Interviewer: A lysine on one of the target's helices stands out at this site, a charge beside a largely hydrophobic pocket. The target is an antibiotic biosynthesis monooxygenase from Pseudomonadota, and the binder is a nanobody, numbered sequentially rather than by an antibody scheme.

The target sequence: MPGNTSKSQRIYRVDRFAVPISVRAEFLDRVRQTHEVLRTQPGFLQDMLLEQAAGNEHHIVTIVEWEDAAALAPAKVNVQAMQRKMNFDPQEFLAQNGIKAEIGNYLSI

The starting nanobody: QVQLQESGGGLVQAGSSLRLACAATGSTLRINLAGWYRQAPGKQRGMVAIITSSGTAGYADSVKGRFTISRDNAKNTVYLQMNSLKPEDTATYYCHAELLGGVSWFFLGPDYWGQGTQVTVSS

How do they meet?

Designer: Every structure and binding effect here is a computer prediction, not a measurement. That lysine, target K76, forms salt bridges with binder E98 and D111, both in CDR3. The same loop lays W105, F106 and F107 in the pocket, while CDR1 and CDR2 rest mainly on the target's strands.

Interviewer: Give me a call on D111->K: keep, cut, or indifferent?

Designer: Cut; predicted binding is far worse than the start. The aspartate packs against target A73 and pairs with K76, whereas the mutant has no reliable placement. Setting one positive charge beside another is the likely problem.

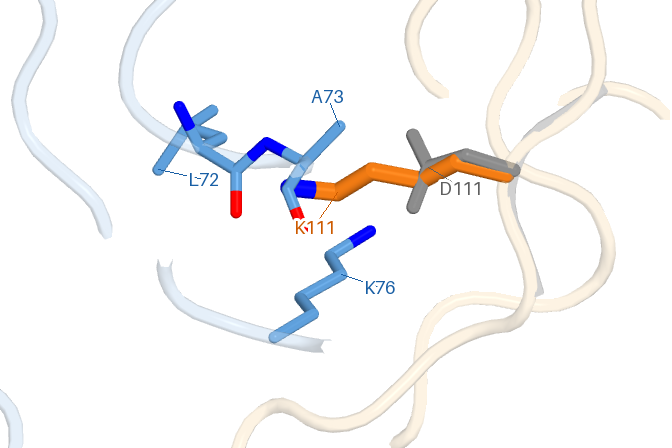
D111->K laid onto the earlier pose near target L72, A73 and K76, with the old side chain gray, the new one orange and target residues blue. Throughout, dashed lines are the polar contacts of just the one model drawn; the text follows the consensus of the predictions, so the two can differ.

Interviewer: Tell me whether F106->L with F107->Y affects binding.

Designer: It doesn't appear to; the prediction is about level with the start, which stays. Binder F106 loses its packing on target R30, V31 and T34, and the leucine only grazes I103. F107 sits among target R13, L38, W66, L72 and K76, while the tyrosine just brushes R13 and D15. The contacts don't explain why these losses cost so little.

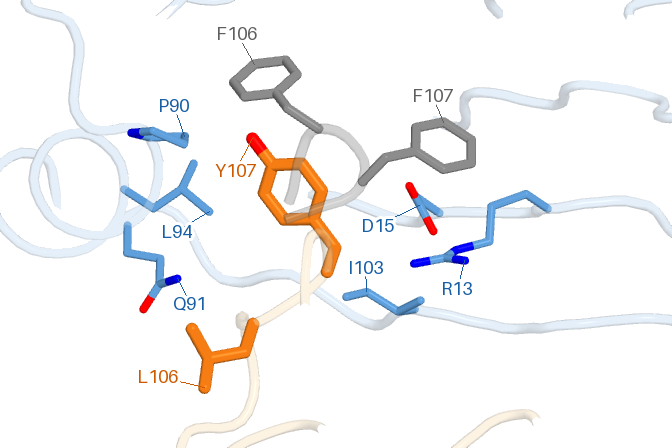
F106->L and F107->Y, with the old binder laid onto the new pose, near target R13, D15, L94 and I103.

Interviewer: Is T52->S expected to increase affinity?

Designer: No; a large decrease is expected. In CDR2, T52 rests against target N105, and with serine no dependable pose emerges. Serine keeps the hydroxyl but lacks the methyl, which may matter for packing or loop shape.

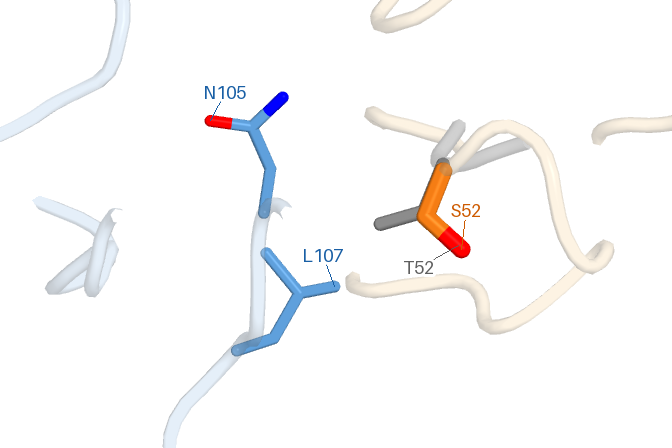
T52->S beside target N105 and L107.

Interviewer: What's your call on A57->Y with G58->N?

Designer: Cut; modelled binding worsens. Binder position 57 skims target L107 with either side chain. N58 turns glycine's faint contacts into packing on target S8 and L107, plus a hydrogen bond to the S8 backbone. Binder S104 loses target I103, but the contacts mostly grow, so they don't account for the decline.

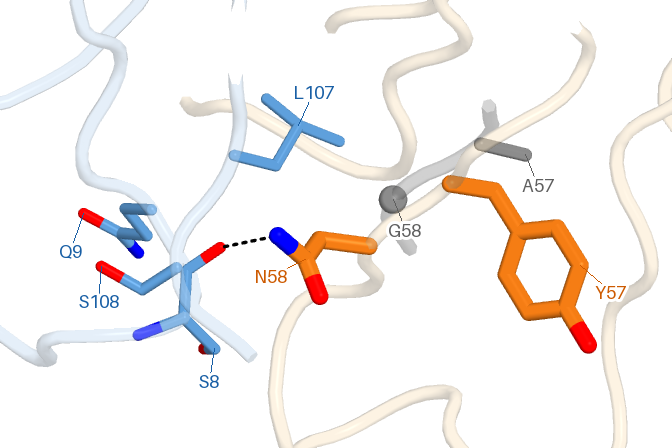
A57->Y and G58->N near target S8, Q9, L107 and S108.

Interviewer: Does T52->S together with V103->Y affect binding?

Designer: It seems to: predicted binding weakens sharply. The old residues touch target N105 and L94 respectively, and the mutant cannot be placed with confidence. The serine does that alone, so this says little about the tyrosine.

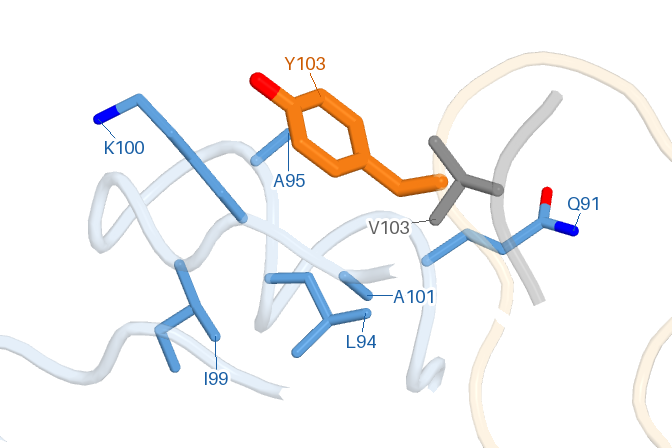
V103->Y near target Q91, L94, A95 and I99.

Interviewer: Is D111->Q expected to increase affinity?

Designer: Yes, a large increase is expected, and this becomes the best design so far. Glutamine gives up the salt bridge to target K76 but still lies against A73 and K76, and adds L72. The pose shifts: binder E98 also loses its bridge to K76, framework Y37 hydrogen-bonds to target D68, and binder L33 reaches target A69.

CDR3 sits differently too. Binder F106 now occupies the patch around target F27, F88 and P90 that binder W105 holds in the starting pose. My inference is that a neutral side chain releases the loop from the lysine's pull and allows a better overall fit.

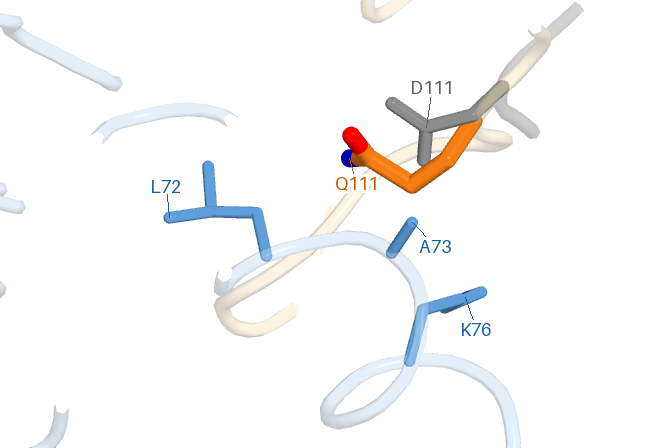
D111->Q beside target L72, A73 and K76.

Interviewer: Keep, cut, or indifferent on Q111->E?

Designer: Cut; computed binding is far worse than with glutamine. Both salt bridges to target K76 return, the pose shifts, and binder Y37 lets go of target D68. Glutamate and glutamine are nearly the same shape, which points to charge as the cause.

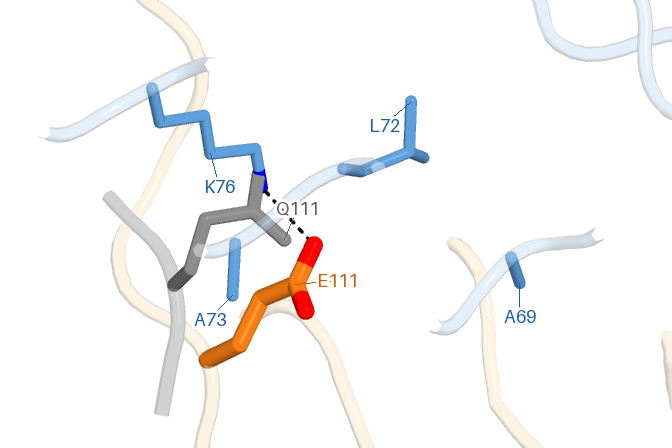
Q111->E beside target A69, L72, A73 and K76.

Interviewer: Tell me whether I50->M with F106->L changes binding.

Designer: It seems to: binding weakens in the prediction. Methionine firms up isoleucine's light contacts with target Q9 and A69. Leucine keeps target F17 and L94 but loses F27, R30, V31, F88 and P90. I suspect the emptier pocket, though the two substitutions aren't separated.

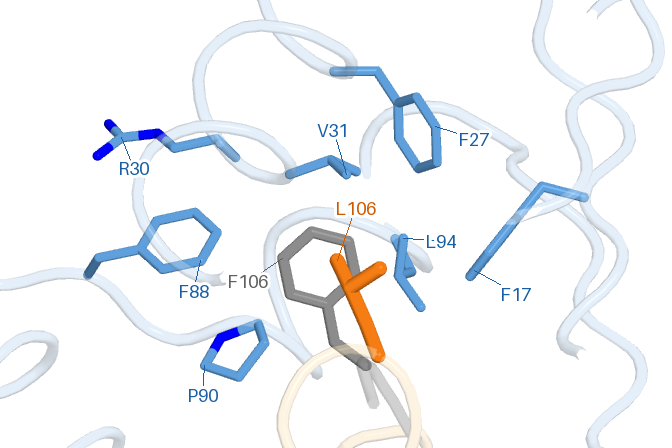
F106->L among target F17, F27, R30, V31, F88, P90 and L94.

Interviewer: Should we expect higher affinity from L108->V?

Designer: No; a large decrease is expected. Binder L108 lies against target L72, A75 and K76. Valine keeps the K76 contact and the backbone hydrogen bond to it, but loses the other two residues, probably because it is too short to reach them.

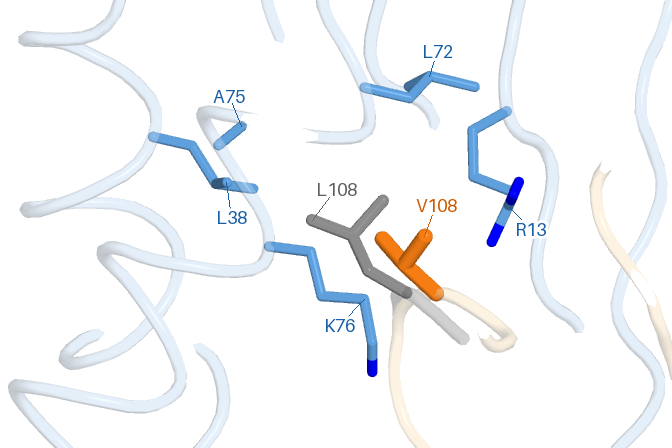
L108->V near target L72, A75 and K76.

Interviewer: Give me a call on S104->N with Q111->R.

Designer: Cut; predicted binding falls steeply. Binder S104 touches target A101 and Q111 lies along the K76 helix, but the mutant finds no convincing pose. Arginine may be repelled by K76, as I suspect lysine is, although the asparagine could contribute.

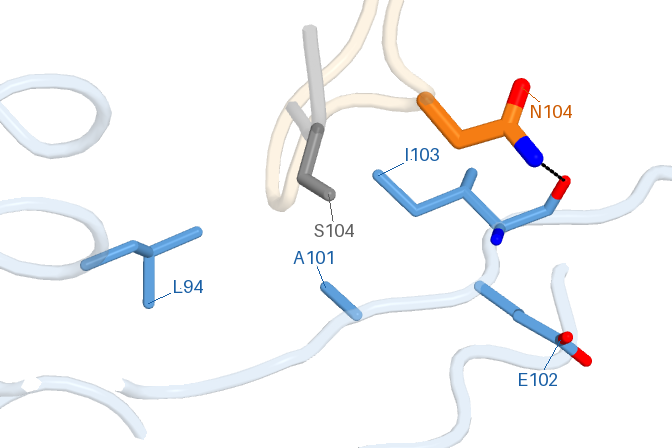
S104->N near target L94, A101, E102 and I103.

Interviewer: Does I50->L with E98->L affect binding?

Designer: It seems to: modelled binding is much weaker, and the placement is uncertain. Binder I50 has only glancing contacts, while E98 forms a salt bridge with target R13 that leucine cannot make. Losing it is a plausible cause, but it isn't isolated.

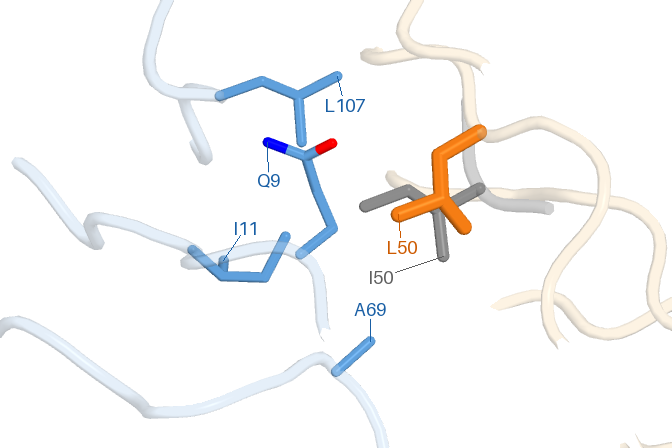
I50->L near target Q9, I11, A69 and L107.

Interviewer: Is I50->F expected to increase affinity?

Designer: No; a large drop is expected. Isoleucine brushes target Q9, I11, A69 and L107, and phenylalanine yields no trustworthy pose. Light contact needn't mean spare room, and a rigid ring may not fit.

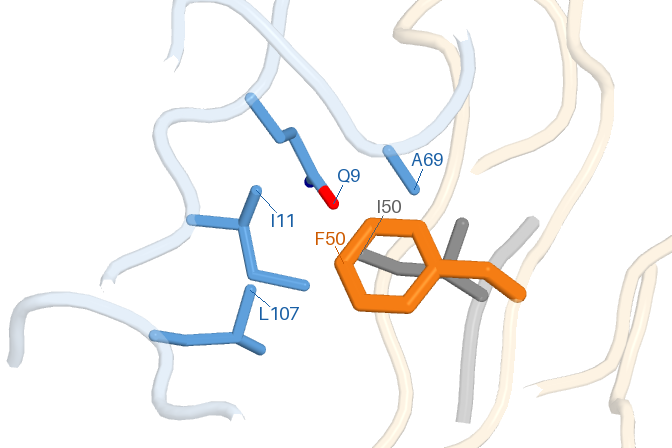
I50->F near target Q9, I11, A69 and L107.

Interviewer: Keep, cut, or indifferent on I50->T with W105->Y?

Designer: Keep; predicted binding improves, and both join Q111 in the best design so far. Threonine settles against target Q9, a polar neighbour that may suit it. Binder W105 leans on target Q91 and I103, whereas tyrosine only skims F17, Q91 and L94. Framework M47 also gains packing on target K7. Neither substitution can take the credit alone.

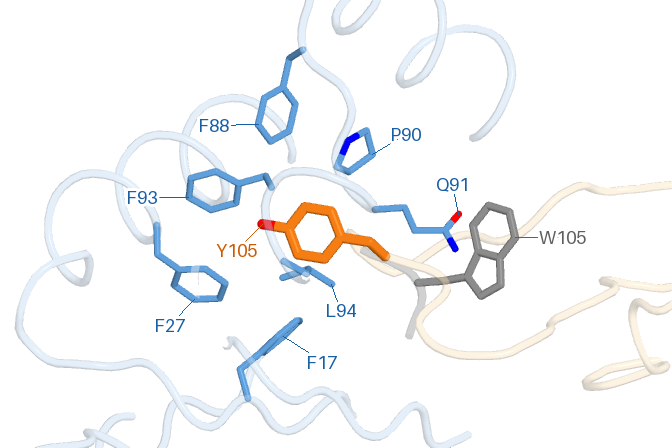
W105->Y near target F17, P90, Q91 and L94.

Interviewer: Tell me whether F106->S with L108->E affects binding.

Designer: It seems to: computed binding weakens greatly, with no settled pose. Binder F106 fills the patch of target F27, R30, V31, F88 and P90, and binder L108 covers target L72 and A75. A small polar residue and an acid probably remove two hydrophobic anchors at once.

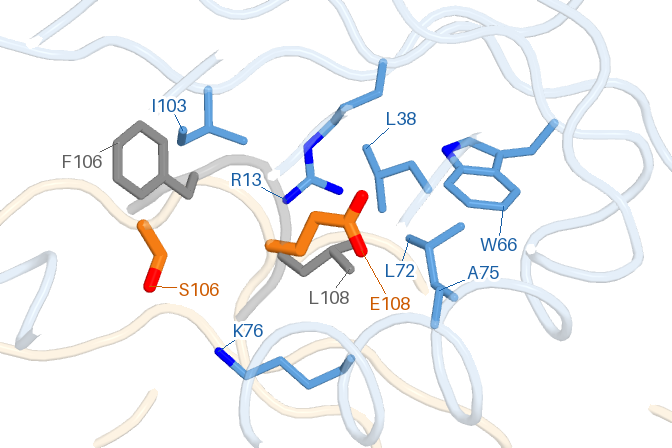
F106->S and L108->E laid onto the earlier pose, near target R13, L72, A75, K76 and I103.

Interviewer: Would Q111->D be expected to raise affinity in this background?

Designer: No; a large decrease is expected. Aspartate loses target L72 and restores the bridge to K76. The pose shifts, and binder Y37 and M47 lose their hydrogen bonds to target D68 and K7. As with glutamate, an attractive local pairing seems to come at the expense of the framework contacts.

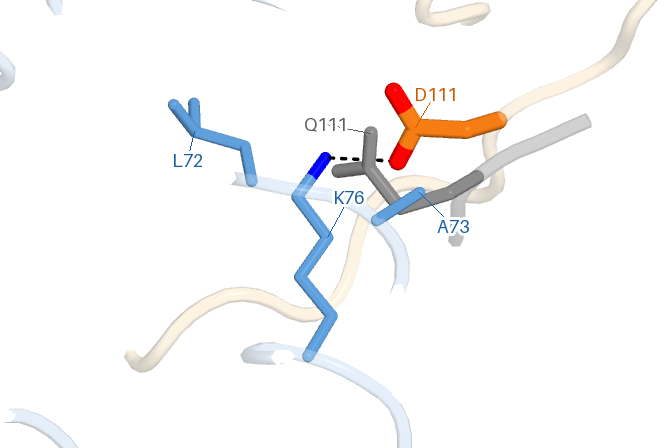
Q111->D beside target L72, A73 and K76.

Interviewer: Your call on G109->F?

Designer: Cut; binding is predicted to be far worse. Glycine hardly touches target R13 and K76. Phenylalanine reaches target I103, but binder L100 loses that same contact. The ring may displace its neighbour, or the loop may need glycine's flexibility.

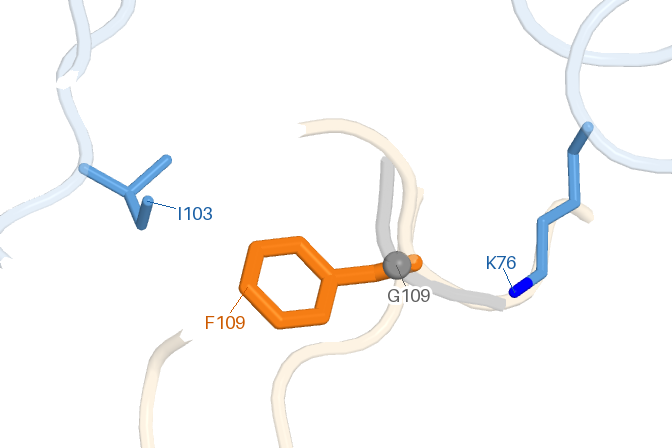
G109->F near target K76 and I103.

Interviewer: Does L108->Y make a difference?

Designer: It seems to: modelled binding weakens. Tyrosine keeps target L72 and K76, loses A75, and adds R13, L38 and a hydrogen bond to W66. The added contacts don't explain a decline. Taken with valine, this suggests that leucine's size and shape suit the spot.

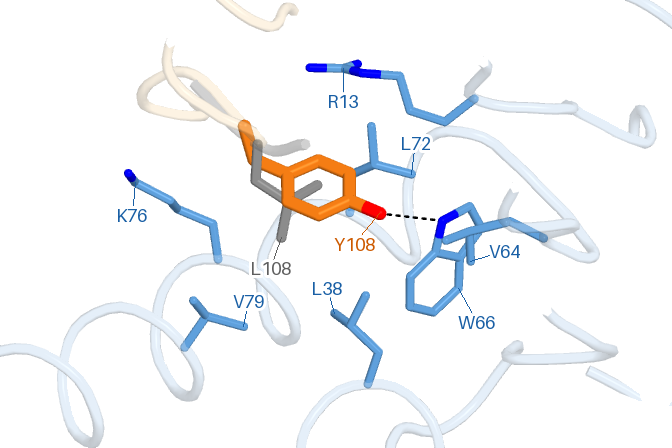
L108->Y among target R13, L38, W66, L72 and K76.

Interviewer: Is V103->G expected to increase affinity?

Designer: No; a decrease is expected. Valine only grazes target Q91, and glycine makes no lasting contact. So little is lost directly that I suspect a floppier CDR3.

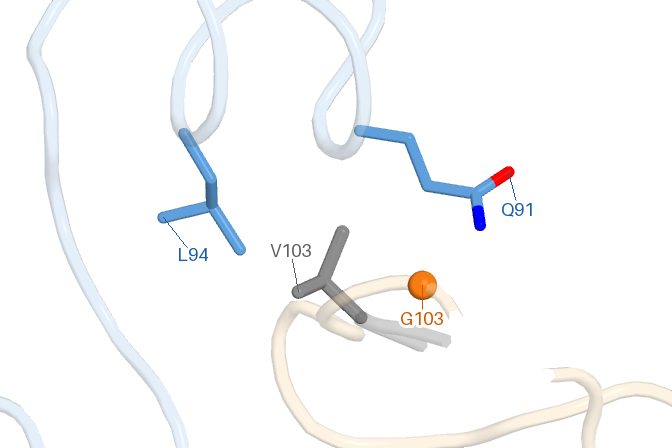
V103->G near target Q91 and L94.

Interviewer: Keep, cut, or indifferent on F107->Y alone?

Designer: Indifferent; predicted binding is flat, so phenylalanine stays. Either residue nestles against target V31, T34, H35 and T62 and makes a backbone hydrogen bond to R13. Tyrosine adds a hydrogen bond to H35, which may only repay the cost of taking its hydroxyl out of water.

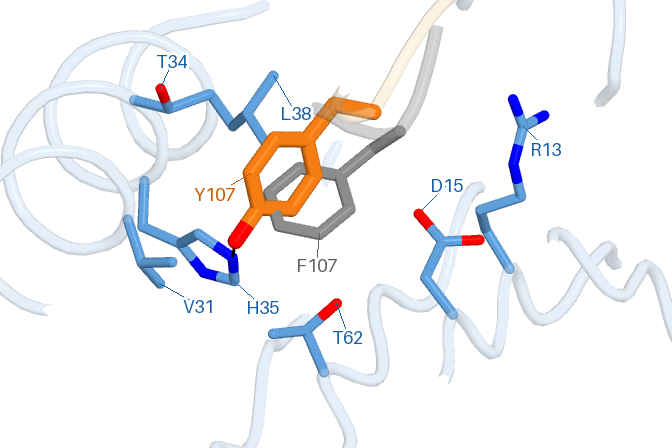
F107->Y among target R13, V31, T34, H35 and T62.

Interviewer: Which design comes out best overall?

Designer: The one carrying I50->T, W105->Y and D111->Q. It is predicted to bind far better than the start, with a confidently modelled interface.

Its sequence: QVQLQESGGGLVQAGSSLRLACAATGSTLRINLAGWYRQAPGKQRGMVATITSSGTAGYADSVKGRFTISRDNAKNTVYLQMNSLKPEDTATYYCHAELLGGVSYFFLGPQYWGQGTQVTVSS

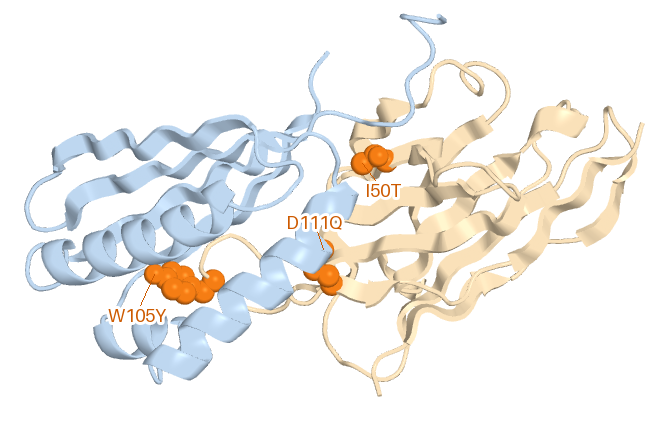
The whole final complex, with the target pale blue, the binder pale orange and the side chains that differ from the start as orange spheres.

Interviewer: So what does this target want from a binder?

Designer: The predictions favor a hydrophobic CDR3 core: phenylalanine at 106 against target F27, V31, F88 and P90, phenylalanine or tyrosine at 107 by target T34 and H35, and leucine at 108 on target L72 and A75. At binder 111 they favor neutral glutamine, in a pose where framework Y37 and M47 meet target D68 and K7. Around that core, they support keeping binder E98 paired with target R13, threonine at 52, valine at 103 and glycine at 109, with T50 and Y105 favored as a pair.

They argue against either charge at binder 111, however inviting target K76 looks to an acid. They also disfavor phenylalanine at 50 or 109, and trimming the side chains at 52, 103 or 108.